Editing a minibinder against a transposase IS200-like protein

The binder covered a mostly helical surface of the target, where methionine, leucine and tryptophan side chains lay among charged and polar ones. The target was a transposase IS200-like domain-containing protein from candidate phyla bacteria, and the sequence used may be just one domain of it. Every structure and binding outcome here was computed, and none was checked by experiment.

Target sequence: MTQQHFEQQGIFHVTTNAKQKIPWLTWTGVPEILINNLWMTRNLYHAEVYAFCILPDHMHVVLRPGEKGLSRFIQSFKSHSMKDINMLRPPVAESRDSPLQADPISFPLSWQKGFHDEKIETDDQRENVLAYVRCNAWRHGLVNNPNDWSWSSVHFSRMIDPVEIW

Starting minibinder, 84 residues: MDEEEKEIRKQLDEWKKEFIKLIKKIAKENGFELGPEEIAEFLLMLELGEPKPTNEKIKLVLESKDEELLKQIEKYFELKEKLR

The two are predicted to dock like this:
Amino acid sequence: MTQQHFEQQGIFHVTTNAKQKIPWLTWTGVPEILINNLWMTRNLYHAEVYAFCILPDHMHVVLRPGEKGLSRFIQSFKSHSMKDINMLRPPVAESRDSPLQADPISFPLSWQKGFHDEKIETDDQRENVLAYVRCNAWRHGLVNNPNDWSWSSVHFSRMIDPVEIW
Amino acid sequence: MDEEEKEIRKQLDEWKKEFIKLIKKIAKENGFELGPEEIAEFLLMLELGEPKPTNEKIKLVLESKDEELLKQIEKYFELKEKLR
Repeated sequence: MTQQHFEQQGIFHVTTNAKQKIPWLTWTGVPEILINNLWMTRNLYHAEVYAFCILPDHMHVVLRPGEKGLSRFIQSFKSHSMKDINMLRPPVAESRDSPLQADPISFPLSWQKGFHDEKIETDDQRENVLAYVRCNAWRHGLVNNPNDWSWSSVHFSRMIDPVEIW
Repeated sequence: MDEEEKEIRKQLDEWKKEFIKLIKKIAKENGFELGPEEIAEFLLMLELGEPKPTNEKIKLVLESKDEELLKQIEKYFELKEKLR
């Protein structure tokens, strides 16, 4: 039997980036894999995820990481999401001279090492971060209306935890 | 926890590889191809527990009533329950 410590580690706003800002997070099929993996990691770590926004070259997540801590959560999410992405969109040997290139992805995709995090400790921080994450694609000029960005957690209410349990 | 959870995660990874092969095979048998977006959408819809998909290609794969497909979907939900 696994023994777990019931220590609360707080709630964090995390930003994680594609390596070299290559905008692969919104390539066909990738956002769905990221959302599914975020939910699976939430379940595995008994965490809670309150919001996310997936942008072409980075993503934001607001979460309580569970008993193993934030770094383990993010490491697991990044590792398994990349494994699933490679299953769906396998990299092929790079050659522009090869007439047998069958897959448009010509190099391995990867996350930038590390991540940025900010602990959320007050109600004002909570409100500001949730608004920031929910509107982030609009703030980056990707859409004219925040609700038009498909890869925001506002469209995936069944894949996030209600803010009320925060 | 670590070894049991690693084993369940390994089984889910193996399941995904076989499931992707299977649905691609079923699609080909029915005269069409599944691309990355349909495959990713299929997996997301299983996680959401959607009773009926809106994507026509996913719907056609389910309507094939392939016995191995139904078995693999059931296996997915069994593996998912172990993570709760």

Each mutant was built on, and compared with, the best design at that point, called the current lead.

Mutant 1 was L83V, in binder helix 4, where the leucine had only grazed target M40, N43, L44 and H46. The edit was predicted to be advantageous, and the mutant became the current lead. Valine settled against target M40, N43 and L44, so its shorter, beta-branched side chain probably fitted this partly hydrophobic patch more neatly.

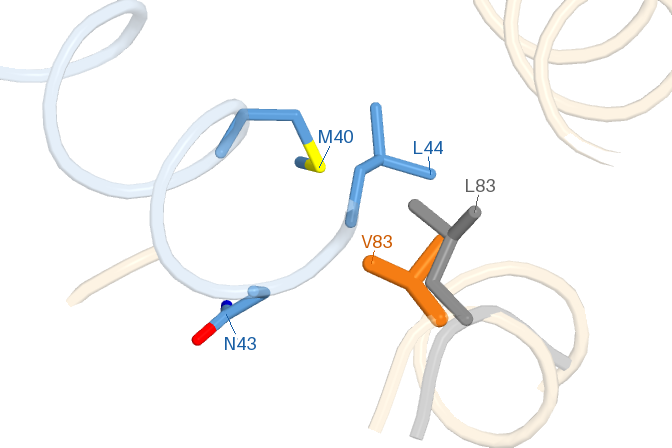
L83V beside target M40, N43 and L44, with the old side chain in gray, the new one in orange and target residues in blue. Throughout, dashed lines are the polar contacts of just the one model drawn; the text goes by what most predictions agree on, which may be fewer bonds.

Mutant 2 was E47D, in binder helix 2. The glutamate had rested against target N36, W39 and M159 and hydrogen bonded to W39. This mutant was predicted to bind worse and was dropped. Aspartate still touched W39 and M159 but hydrogen bonded to N36 instead, while binder L44 picked up target I35. With the charge unchanged, the shorter reach was the likely cost.

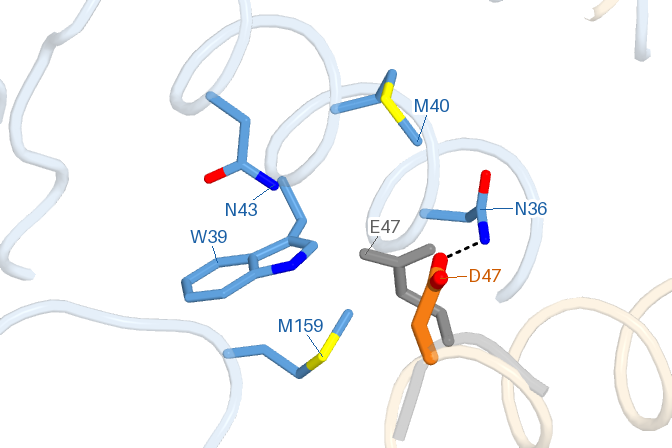
E47D with target N36, W39 and M159.

Mutant 3 carried R9S in binder helix 1. The arginine had hydrogen bonded to target T41 and S76 and lain against target L44 and H80. Predicted binding was far worse, so arginine stayed. Serine touched only H80, with a hydrogen bond. Binder E5 also lost its hydrogen bond to target S76, although binder L44 gained target M159. Serine was probably too small to span the site.

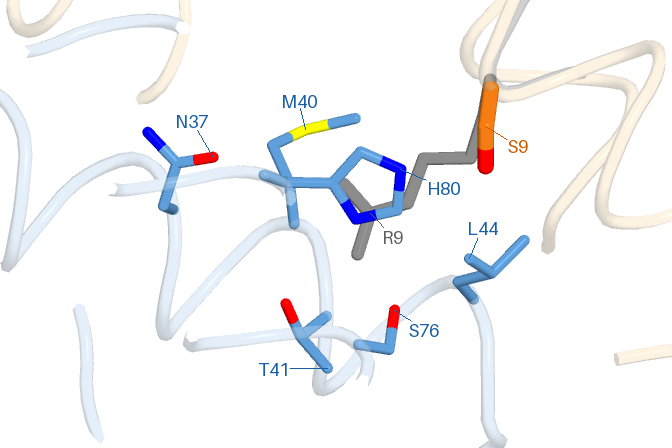
R9S among target T41, L44, S76 and H80.

Mutant 4 made the edit L44E in binder helix 2, where the leucine had leaned on target E32. It was predicted to be severely damaging and was discarded. No reliable bound arrangement emerged, so new contacts could not be read. Replacing a hydrophobic side chain with a carboxylate beside E32 plausibly both removed packing and added repulsion.

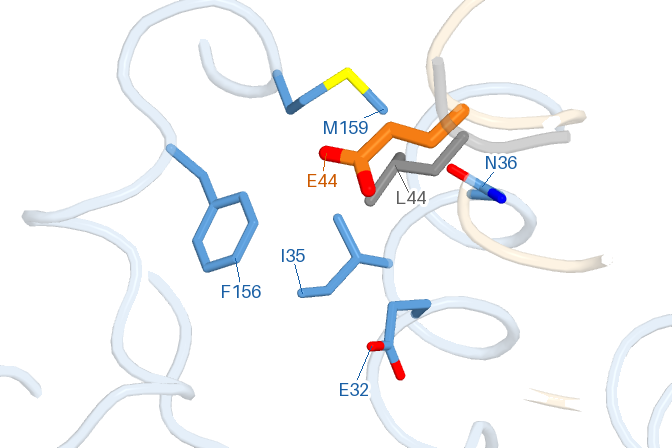
L44E with target E32, I35, N36, F156 and M159.

Mutant 5 combined E37R + E41Q in binder helix 2. E37 had touched target T28, and E41 had just brushed target E32. The pair was predicted to bind better and was carried forward. R37 kept the T28 contact and formed a salt bridge with E32, while Q41 lay against E32 and hydrogen bonded to it. Exchanging two acids for partners of a target carboxylate likely helped, though neither edit could be credited separately.

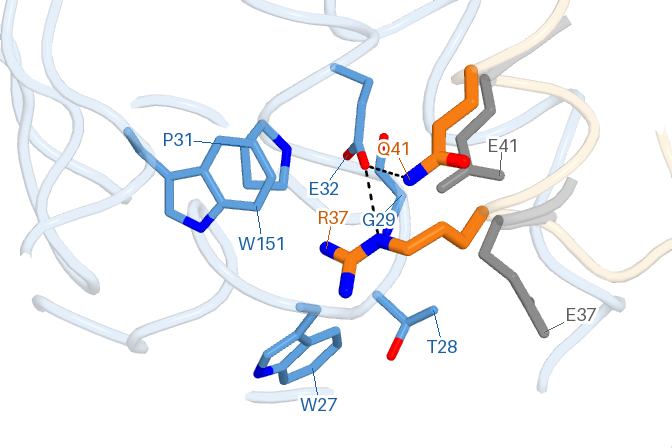
E37R + E41Q near target T28 and E32.

Mutant 6 was D2N + R37T. D2, in the binder's opening loop, had formed salt bridges with target K68 and R72, while R37 had touched target T28 and paired with E32. Much weaker binding was predicted, and the current lead stood. N2 only grazed K68, and T37 only grazed target T28, G29 and E32. Losing charge pairs at two separate sites probably explained the drop, in unknown proportions.

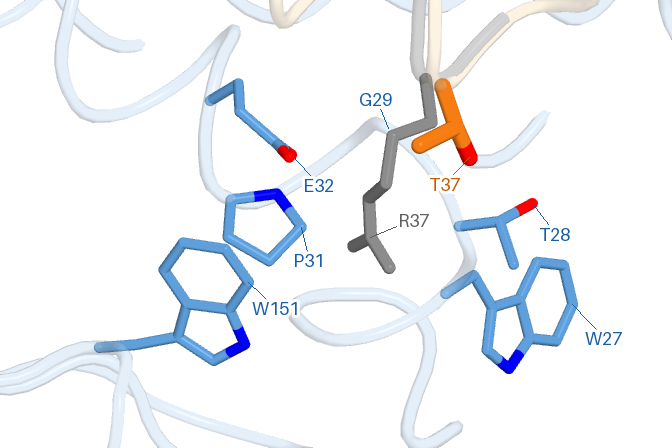
R37T near target T28, G29 and E32.

Mutant 7 was R9Q. In the current lead, this helix 1 arginine hydrogen bonded to target T41 and H80 and contacted target L44 and H80. The edit was predicted to be damaging and was not kept. Glutamine retained only the packing against H80. It cost less than serine had, which suggested that reach and bulk mattered here.

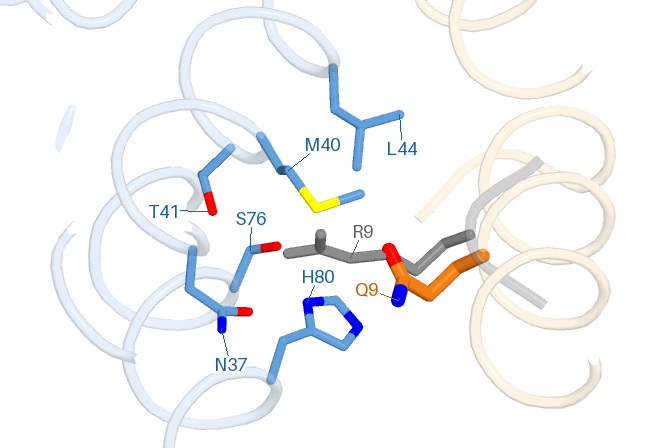
R9Q among target T41, L44 and H80.

Mutant 8 introduced A40D in binder helix 2, where the alanine had nestled against target G29 and I33. It was predicted to bind far worse, and alanine stayed. The binder could not be placed on the target with confidence. A close, nonpolar spot that suited a methyl group probably could not accommodate a larger, charged group that needs water or polar partners.

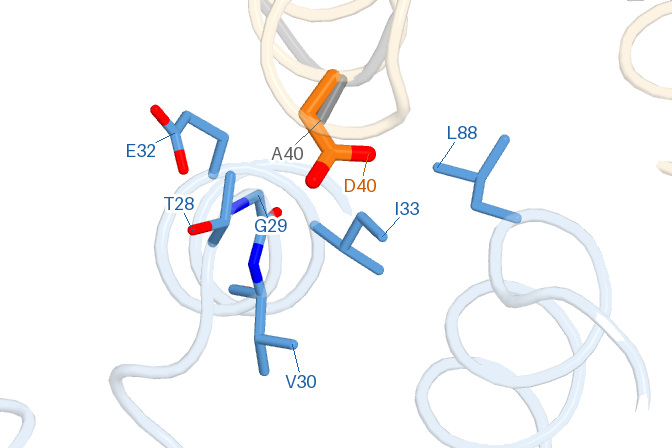
A40D laid onto the earlier design's pose, near target G29, E32, I33 and L88.

Mutant 9 paired R9L + A40Y. The arginine had engaged target T41, L44 and H80, and the alanine target G29 and I33. Together the edits were predicted to be highly damaging, and both were dropped. There was no trustworthy pose to inspect. Tyrosine may have crowded the alanine's spot, and leucine could not supply arginine's hydrogen bonds, but the two effects could not be separated.

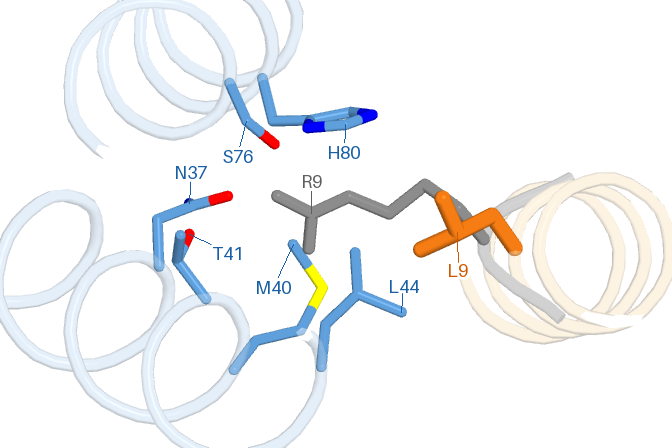
R9L with target M40, T41, L44 and H80.

Mutant 10 was K17Y, in binder helix 1, where the lysine had lain against target M87. The edit was predicted to be tolerated, with no real change, so the current lead kept its lysine. Tyrosine made only glancing contact with M87, and its ring apparently added no useful packing.

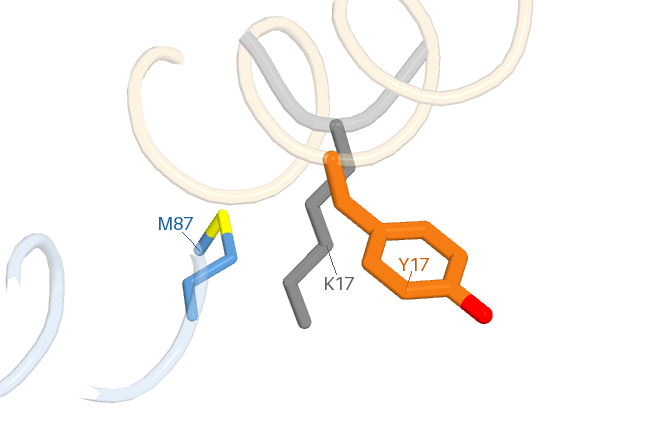
K17Y beside target M87.

Mutant 11, R37E + V83L, restored two starting residues. R37 had touched target T28 and paired with E32, and V83 had sat against target N43 and L44. Predicted binding worsened, so neither reversal was kept. E37 still touched T28 but put a negative charge near E32, while L83 contacted target M40, N43 and L44. Because the leucine still packed, charge reversal seemed the likelier cause, though it was not tested alone.

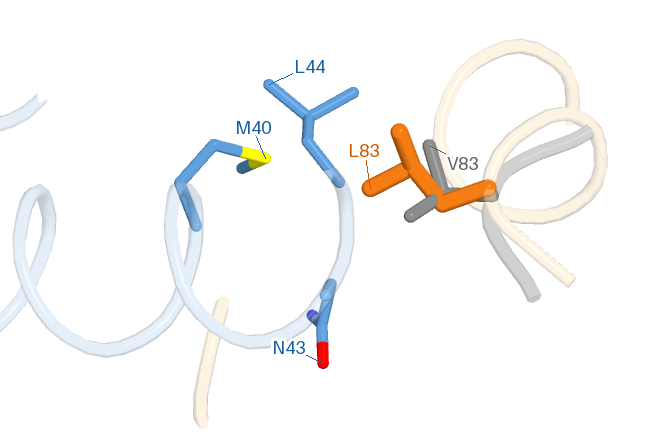
V83L beside target M40, N43 and L44.

Mutant 12 was P36S, early in binder helix 2, where the proline had lightly touched target T28, G29 and L88. A large loss of binding was predicted, and proline stayed. Serine hydrogen bonded to the backbone of target L88, and contact with target R158 passed from binder L48 to binder E50. These contacts did not explain so large a drop.

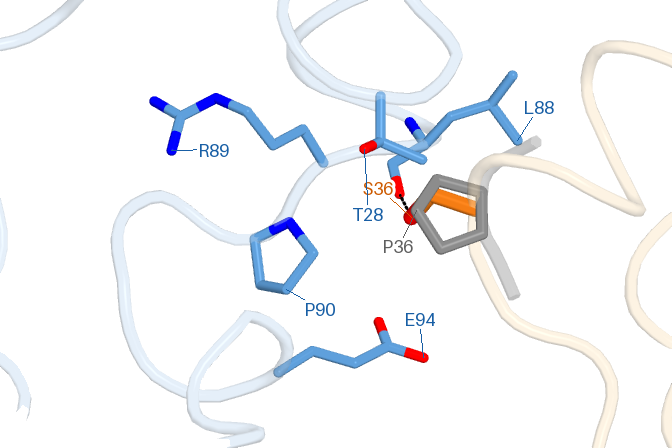
P36S near target T28, L88, R89 and P90.

Mutant 13 combined R9Y + R84L. R9 had hydrogen bonded to target T41 and H80 and touched target L44 and H80, whereas R84, the binder's last residue, had no persistent target contact. The mutant was predicted to bind better and became the current lead. Y9 lay against target M40, L44 and H80, and L84 against target M40 and L44. Binder E5 gained target L44, while binder L12, E47 and V83 lost target M40, N36 and N43, respectively. Fuller hydrophobic cover of the target's M40 and L44 probably outweighed those losses and the missing hydrogen bonds, with the credit going to the pair.

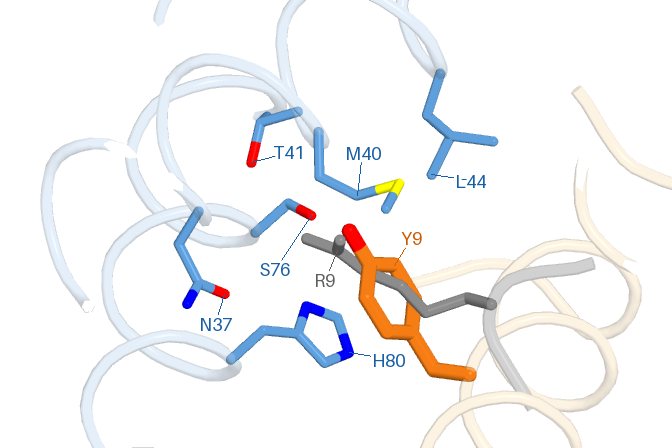
R9Y among target M40, L44 and H80.

Mutant 14 was W15L, in binder helix 1, where the tryptophan had made no lasting contact with the target. The edit was predicted to be damaging and was set aside. Leucine made no lasting contact either, but binder K16 lost target M87 and binder L44 lost target M159. The large ring may have supported the binder's own fold and so positioned its interface helices.

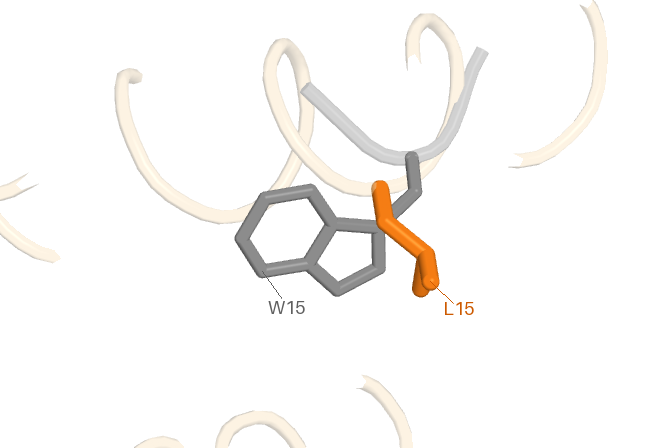
W15L, with no target residue close enough to be drawn.

Mutant 15 was D13N + L44Y. D13, in binder helix 1, had formed a salt bridge with target K83 while lying near the like-charged target D84. Binder L44 had contacted target E32, N36 and M159. This mutant was predicted to bind far worse, leaving the current lead in place. N13 only skimmed K83 and D84, Y44 lay against target I35, F156 and M159, and binder E5 gained a salt bridge with target R72. The lost K83 pairing, the tyrosine's bulk or both could have been responsible.

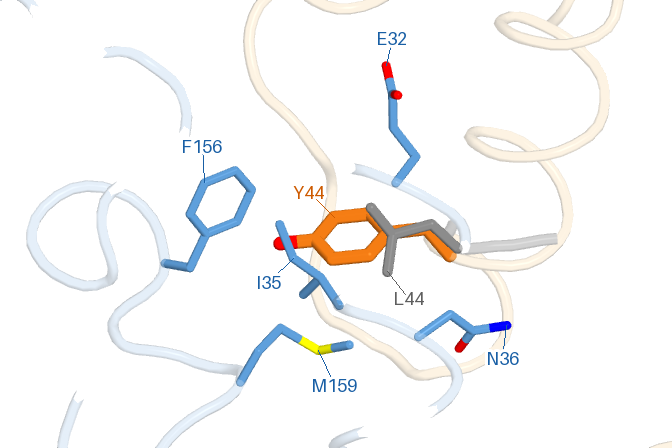
L44Y with target E32, I35, N36, F156 and M159.

Mutant 16 combined P36A + E47A in binder helix 2. The proline had grazed target T28, G29, L88 and P90, and the glutamate had rested on target W39. The pair was predicted to be tolerated, with binding about unchanged, and was not adopted. A36 brushed T28, G29 and L88, and A47 brushed target N36 and W39. Binder L43 gained a backbone hydrogen bond to target N36, binder L12 and V83 gained target M40, and binder L84 lost target M40 and L44. These shifts may have cancelled out. E47 no longer hydrogen bonded to W39 in the current lead, which might explain why alanine seemed to cost less than aspartate had earlier.

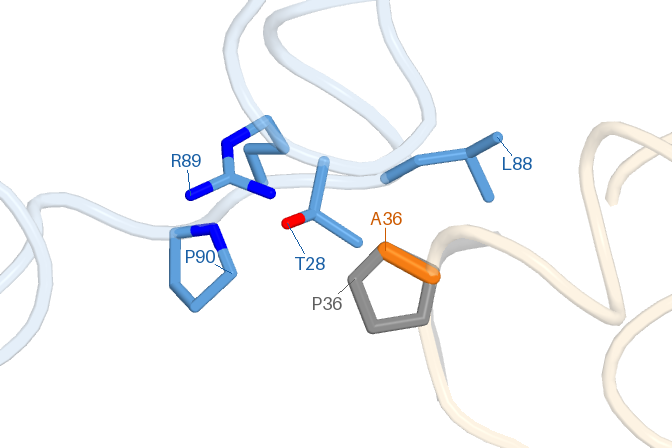
P36A near target T28, L88, R89 and P90.

The best design overall was mutant 13, which carried R9Y + E37R + E41Q + L83V + R84L. It was predicted to bind far better than the starting design, and its interface was modelled with confidence.

Final sequence: MDEEEKEIYKQLDEWKKEFIKLIKKIAKENGFELGPREIAQFLLMLELGEPKPTNEKIKLVLESKDEELLKQIEKYFELKEKVL

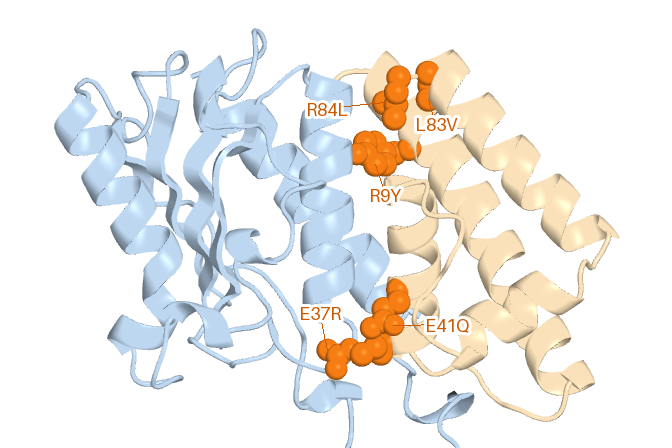
The whole final complex, with the target in pale blue, the binder in pale orange and the side chains that differ from the start as orange spheres.

On this target, the predictions favored hydrophobic cover for the patch around its M40, L44 and H80. That came from a large side chain at binder position 9, best as tyrosine together with leucine at 84, and from valine at 83. Around target E32 they favored a positive charge and a neutral hydrogen bond donor, supplied together by binder R37 and Q41. The best design also kept binder D2 opposite target K68 and R72, D13 opposite target K83, and K16 opposite target D84, although none of these was tested alone.

The predictions further favored keeping a small alanine at binder position 40, leucine at 44 and tryptophan at 15, the last probably for structural support. Binder position 17 accepted tyrosine, and positions 36 and 47 accepted alanine together, although serine at 36 and aspartate at 47 were each predicted to be damaging. The main things to avoid were shorter polar side chains at binder position 9, acids at 40 or 44 and probably 37, and, less certainly, bulky rings at 40 or 44.